Student: A glutamate at the end of one of the target's strands faces an arginine on the binder. The target is the mitochondrial ATP synthase F1 delta subunit from Protostomia.

Target: MSCLVLQVYYRDAKVKQIDVPTFSGSIGILPAHVPTLAVLKPGVVHVHEEDGALKKFFVSSGSVTINDDSSVQLLAEEAHPVDRLDSAAIREGVSKAQHELAAATSEVTKAEAQIALECYEALQKALD

Starting binder: SEEMRFLLDNMDRRIAKMEEYLERNRGRDTPKYRQVKAALARLRVLRERPERYNPLAIDVKIQ

Computed backbone of the complex, before any changes:
Amino acid sequence: MSCLVLQVYYRDAKVKQIDVPTFSGSIGILPAHVPTLAVLKPGVVHVHEEDGALKKFFVSSGSVTINDDSSVQLLAEEAHPVDRLDSAAIREGVSKAQHELAAATSEVTKAEAQIALECYEALQKALD
Amino acid sequence: SEEMRFLLDNMDRRIAKMEEYLERNRGRDTPKYRQVKAALARLRVLRERPERYNPLAIDVKIQ
């Protein structure tokens, strides 16, 4: 059993914006955002650093709290910097899903191939 | 370590926020209520053995 390294990327830091994928939609968190609690869905978190750099993390699930003092606390239960994702495996997944969609002969198999394609395309887009 | 203590503190604050939300909204069976309830259950499991996962913790100020 491997122990994964604890990732603490931003502690007491200042950033311009964080974009988070939630079940109620994607939220762009700017100064003066209303206080909220939201549950993350699988997707990509974008962190817009004060120097203009953009960092991307694929997250599986988690939550975010936005406070009235413009502080934001986010915890993702499993996360990976996007530049560490296996791009070859993702590209292969897109190709296989496209092929299965084109070859599908029933509505059930077509729907399953479409869902897989949308998932892999979202991952591939996160690599851009 | 200091990083683990930061992570555990973040988890504890989030647990408290989720508990407050669920208590304030008791009886409102909404999609968000169910999502927060499920997220709290997963967070409690993570809190017990965080070294078995690859979590990301962010605590920032938007400016």

How do they fit together?

Tutor: That glutamate is target Glu77. The binder lays a strand between the target's strands around Tyr10 and Leu74, while its helices cover the adjoining surface. All structures and binding effects here are computed, not measured. Each candidate mutates the template, the best binder so far.

Student: What about Leu7Ala with Ile62Tyr? Binder Leu7 touches target Leu6, and Ile62 nestles among target Ile18, Ile29, Leu30, Pro31 and Val72.

Tutor: The pair ranks lower. Ala7 meets target Tyr9. Tyr62 hydrogen-bonds to target Ile29's backbone but leaves Ile18, and neighboring backbone bonds to target Val15 disappear. The ring may crowd the pocket, though either mutation could be responsible.

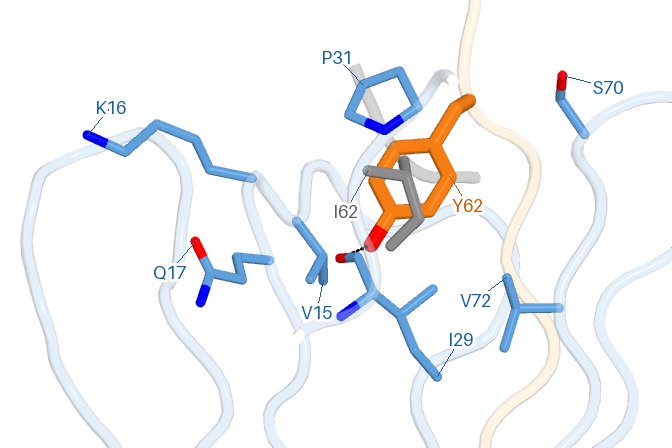
Ile62Tyr near target Val15, Ile29 and Val72, with the old side chain gray, the new one orange and target residues blue. Each close-up shows one of several predicted models, with close polar atoms joined by dashes; the discussion ignores those that don't recur across predictions.

Student: And Leu56Gln? That strand leucine rests against target Tyr9, Phe57 and Ala79.

Tutor: It is predicted to impair binding. Gln56 turns toward target Gln7 and Glu78, leaving the aromatic rings. A polar amide probably suits that greasy spot poorly.

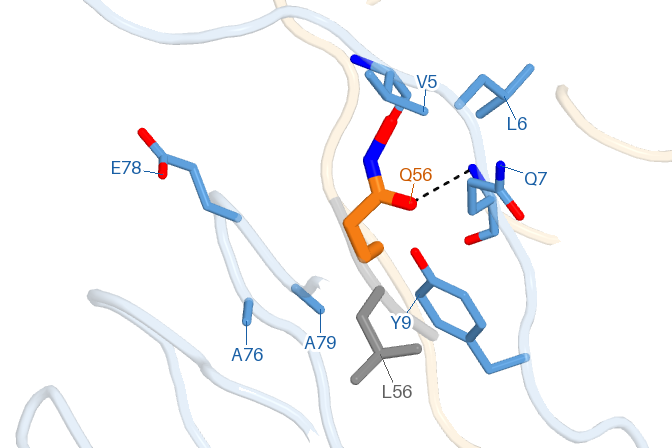
Leu56Gln beside target Gln7, Tyr9 and Ala79.

Student: Suppose Leu56Phe comes with Glu3Asp and Lys17Ser? In the first helix, Glu3 grazes target Leu6 and Val8, and Lys17 touches target Thr65.

Tutor: This comes out behind in the prediction. Phe56 contacts target Phe57 and Leu74, and Asp3 forms a salt bridge with target Arg11, but Ser17 hardly reaches Thr65. The cost cannot be assigned to one mutation.

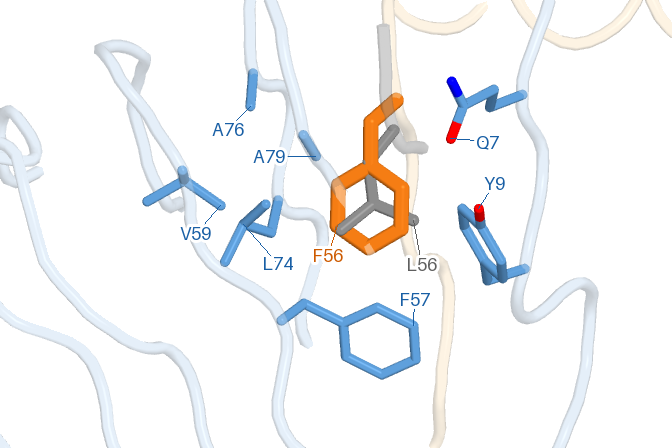
Leu56Phe with target Phe57, Leu74 and Ala76.

Student: What of Gln35Leu and Asn54Arg? Helical Gln35 lies on target Phe23 and Val39, while loop residue Asn54 hydrogen-bonds to target Gln7, Glu78 and Ala79.

Tutor: They are predicted to be neutral. Leu35 keeps the same partners. Arg54 loses the Gln7 bond but retains backbone bonds to Glu78 and Ala79, which may matter more.

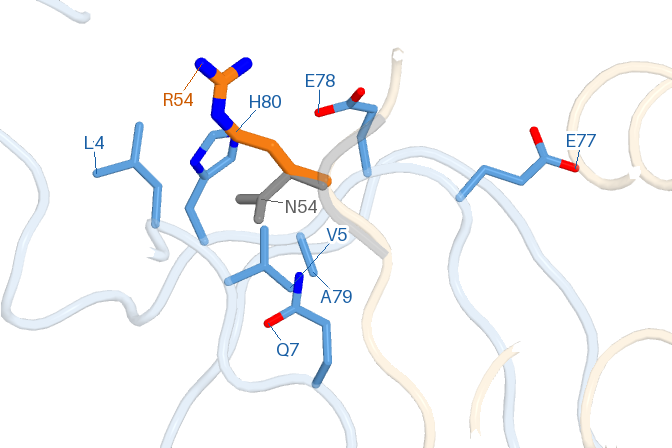
Asn54Arg near target Gln7, Glu78 and Ala79.

Student: How about Phe6Val, Asp59Ser and Ile62Trp? Phe6 covers target Val8 and Arg11, Asp59 hydrogen-bonds to target Gln73, and Ile62 fills its pocket.

Tutor: The candidate ranks far lower, with no reliable binding arrangement to inspect. Tryptophan could overfill the pocket, but that is a guess.

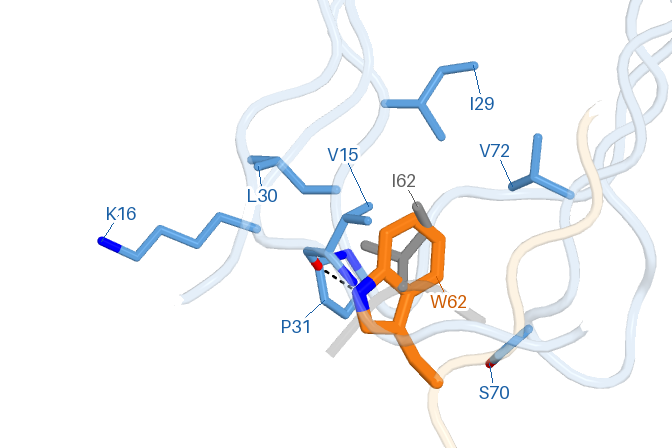
Ile62Trp with target Ile29, Leu30 and Val72.

Student: And Phe6Met alone, at that same Val8 and Arg11 contact?

Tutor: It is expected to reduce affinity. Met6 keeps target Arg11 but loses Val8. A broad ring probably covers this strand better than a flexible chain.

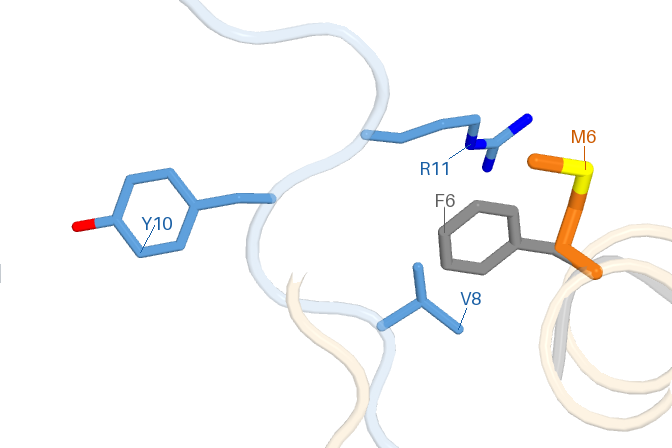
Phe6Met beside target Val8 and Arg11.

Student: What does Val60Ser do? This strand valine touches target Tyr10, Ala13 and Val15.

Tutor: The ranking stays about level. Ser60 still touches target Val15 and hydrogen-bonds to Ala13's backbone, perhaps offsetting the lost packing.

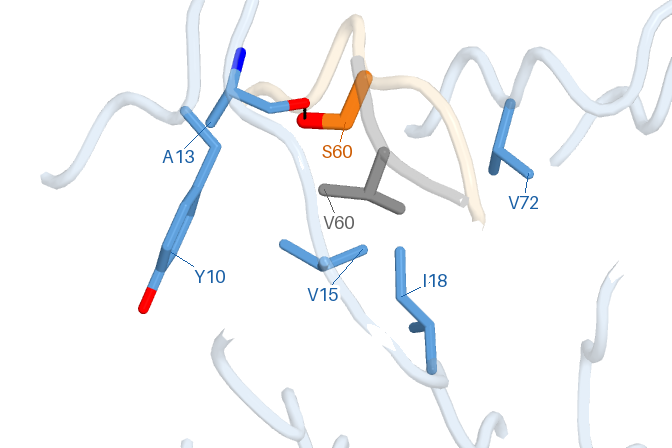
Val60Ser among target Tyr10, Ala13 and Val15.

Student: What about Glu3Val, Arg42Met and Leu56Phe? Glu3 makes little contact, Arg42 in the second helix pairs with target Glu77, and Leu56 sits against the target's aromatics.

Tutor: They come out far behind in the prediction, and no trustworthy complex emerges. Methionine cannot form the salt bridge, but Phe56 also appeared in an earlier setback, so the cause is unclear.

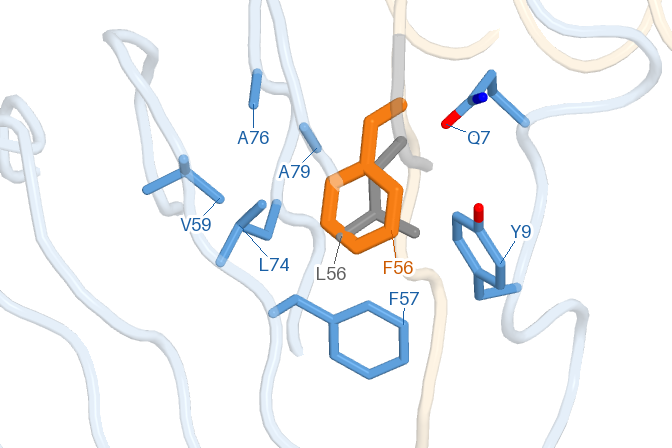
Leu56Phe near target Tyr9, Phe57 and Leu74.

Student: And Lys17Gln, where the lysine leans on target Thr65?

Tutor: It is predicted to improve binding and becomes the template. Gln17 only brushes target Leu37 and Thr65, but binder Leu43 gains target Leu75, and binder Val60 gains target Ile18. The benefit may be indirect, through a better-seated binder.

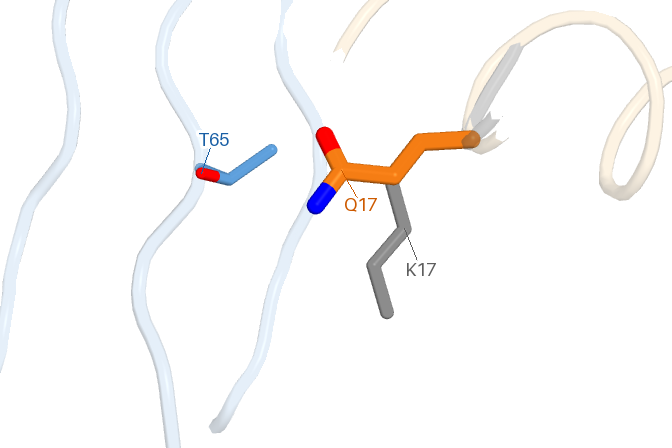
Lys17Gln beside target Thr65, with the old binder laid onto the new pose.

Student: What about Arg42Glu, Leu46Phe and Asp59Asn? Arg42 pairs with target Glu77 and touches Ile115, Leu46 also touches Glu77, and Asp59 bonds to target Gln73 while lying near Asp12.

Tutor: Together they are predicted to be neutral. Glu42 puts like charges together, whereas Asn59 removes such a pairing, along with the Gln73 bond. Phe46 adds target Leu75. Gains and losses may cancel.

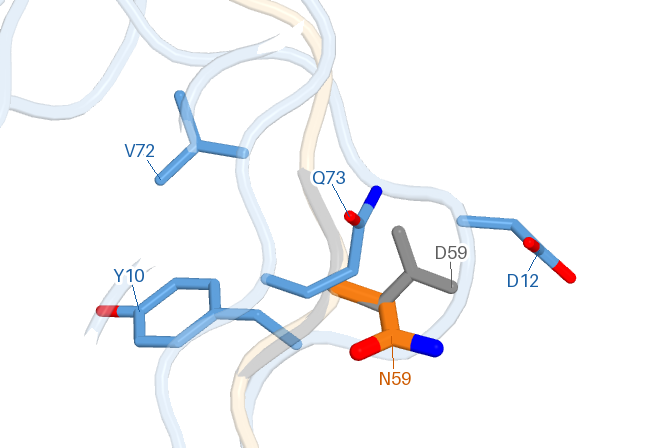
Asp59Asn near target Tyr10, Asp12 and Gln73.

Student: And Glu3Phe, where the glutamate just skims target Val8?

Tutor: It ranks lower. Phe3 packs against target Gln7 and Tyr9, but binder Asn54 and Ala57 lose their hydrogen bonds to Gln7. The ring may disturb the strand pairing.

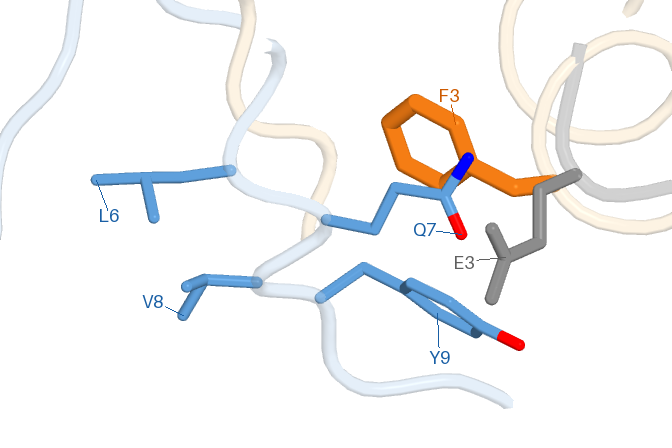
Glu3Phe beside target Gln7 and Tyr9.

Student: How do Leu46Arg and Pro55Phe fare? Leu46 touches target Glu77, and Pro55, starting the binder's strand, has only glancing contacts around target Gln7 and Glu77.

Tutor: They come out ahead in the prediction and are carried forward. Arg46 forms a salt bridge with target Glu77. Phe55 packs against target Gln7, Leu75 and Glu77 and makes backbone bonds with Leu6 and Val8. Unlike proline, it has a backbone NH to donate, which plausibly helps pairing. Either mutation could supply the gain.

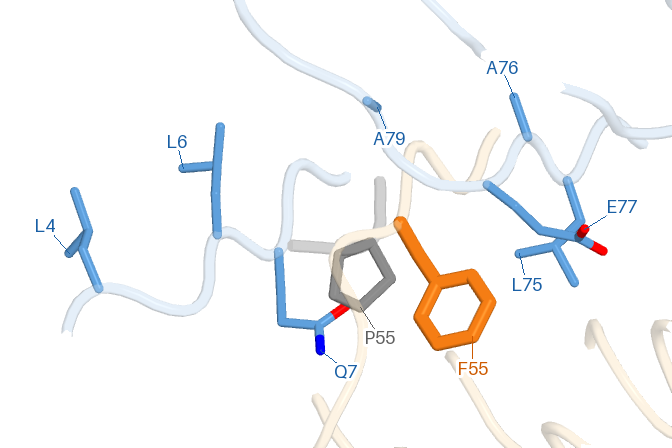
Pro55Phe among target Leu6, Gln7, Leu75 and Glu77.

Student: What of Arg13Tyr and Gln35Arg? Helical Arg13 touches target Gln73, and Gln35 still lies on target Phe23 and Val39.

Tutor: Predicted affinity hardly changes. Both replacements keep their partners. Position 35 seems tolerant, perhaps because glutamine, leucine and arginine all offer carbon atoms for packing.

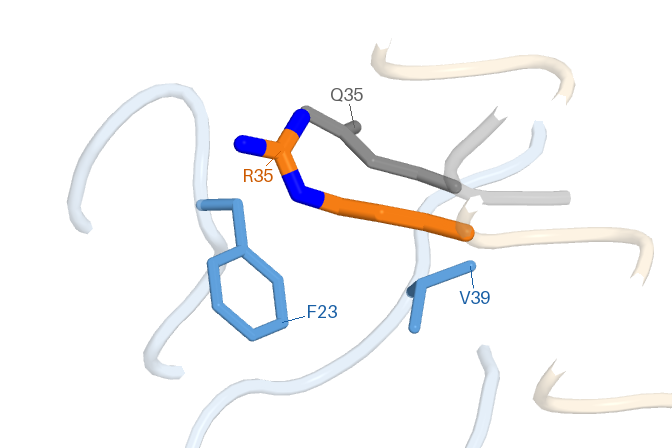
Gln35Arg beside target Phe23 and Val39.

Student: And Leu7Asn with Tyr21Phe? In the first helix, Leu7 lightly touches target Gln7, Tyr9 and Leu75, and Tyr21 rests on target Leu37.

Tutor: The pair is predicted to be strongly deleterious. Asn7 hydrogen-bonds to target Gln7 and Phe21 keeps Leu37, so the contacts do not explain it. Asparagine might weaken the helix or the binder's core.

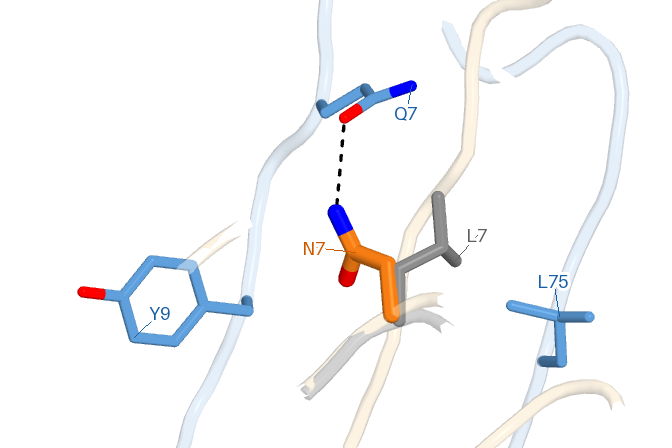
Leu7Asn near target Gln7, Tyr9 and Leu75.

Student: What about Asn10Leu, Arg14Gln and Val36Phe, all in the helices? Asn10 grazes target Leu74 and Leu75, and Val36 grazes target Leu37 and Val39. Arg14 hydrogen-bonds to target Ser63 and Thr65 and touches Val64, Gln73 and Leu75.

Tutor: They are expected to enhance affinity, giving a new template. Leu10 packs on target Gln73 and Leu75, Gln14 keeps the Ser63 and Thr65 bonds, and Phe36 covers target Leu37, Ala38 and Val39. Better hydrophobic coverage probably outweighs binder Tyr21 and Lys32 losing Leu37, though no mutation is isolated.

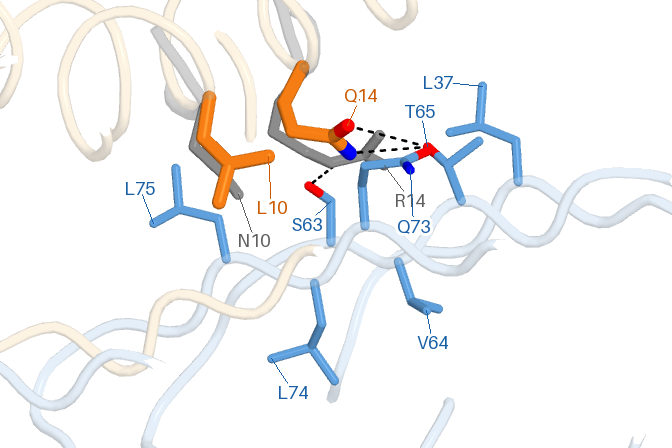
Arg14Gln and Asn10Leu facing target Ser63, Thr65, Gln73 and Leu75.

Student: And Arg13Gln with Ile58Leu? Arg13 now scarcely reaches target Gln73, and strand residue Ile58 packs against target Tyr10, Ile18 and Leu74.

Tutor: They rank about the same. Gln13 hydrogen-bonds to target Gln73, and Leu58 keeps the isoleucine's partners, suggesting that either aliphatic shape fits.

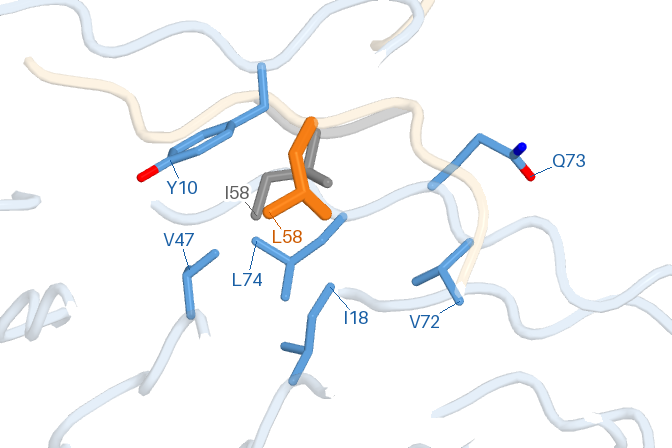
Ile58Leu among target Tyr10, Ile18 and Leu74.

Student: What happens with Glu2Trp, Glu3Met and Val60Tyr? Glu2 touches target Arg11, Glu3 touches target Tyr9, and Val60 contacts target Tyr10 and Val15.

Tutor: The combination is predicted to impair binding. Trp2 and Met3 keep those partners. Tyr60 leaves target Tyr10 for Gln17 and Ile18, while binder Gln14 loses its bond to target Thr65. Bulk at 60 may shift the binder, but the lost negative charges could also matter.

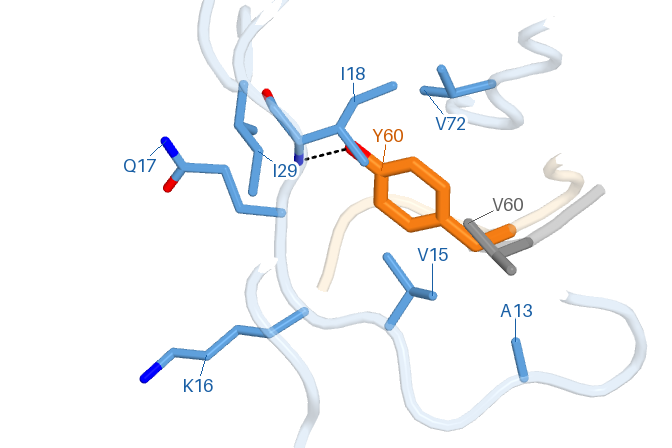
Val60Tyr near target Val15, Gln17 and Ile18.

Student: Which design ranks highest overall?

Tutor: The one carrying Asn10Leu, Arg14Gln, Lys17Gln, Val36Phe, Leu46Arg and Pro55Phe. It comes out far ahead of the start in the prediction, with a confidently modelled interface.

Final binder: SEEMRFLLDLMDRQIAQMEEYLERNRGRDTPKYRQFKAALARLRVRRERPERYNFLAIDVKIQ

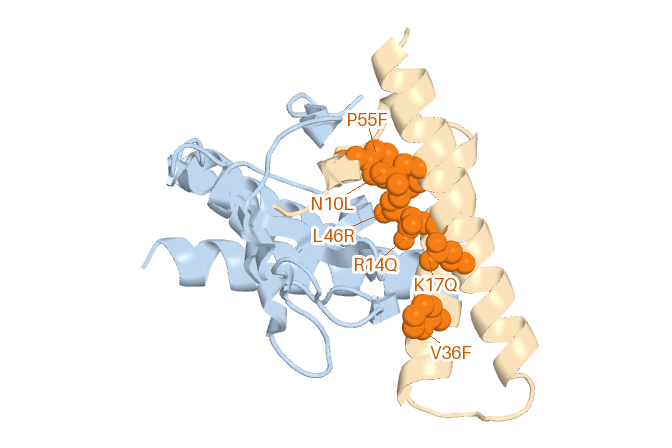
The final complex, with the target pale blue, the binder pale orange and side chains that differ from the start as orange spheres.

Student: So what does this target want from a binder?

Tutor: The predictions favor a strand, binder positions 55 to 62, that pairs its backbone with the target on both sides. Its side chains are best kept as leucine at 56 against target Phe57, isoleucine or leucine at 58 against target Tyr10 and Leu74, something small at 60, and isoleucine at 62 in the pocket by target Leu30 and Val72.

On the helices, they favor Phe6 over target Tyr9 and Arg11, and glutamines at 14 and 17 by target Ser63 and Thr65. Leu10 and Phe55 cover target Leu75, Phe36 covers target Leu37 and Val39, and Arg46 joins Arg42 at target Glu77 while also reaching target Glu112. Support for positions 10, 14, 36, 46 and 55 comes from combined mutations.

The predictions argue against glutamine at 56, methionine at 6 and phenylalanine at 3. Less certainly, they discourage large aromatics at 56, 60 or 62 and replacing binder Leu7.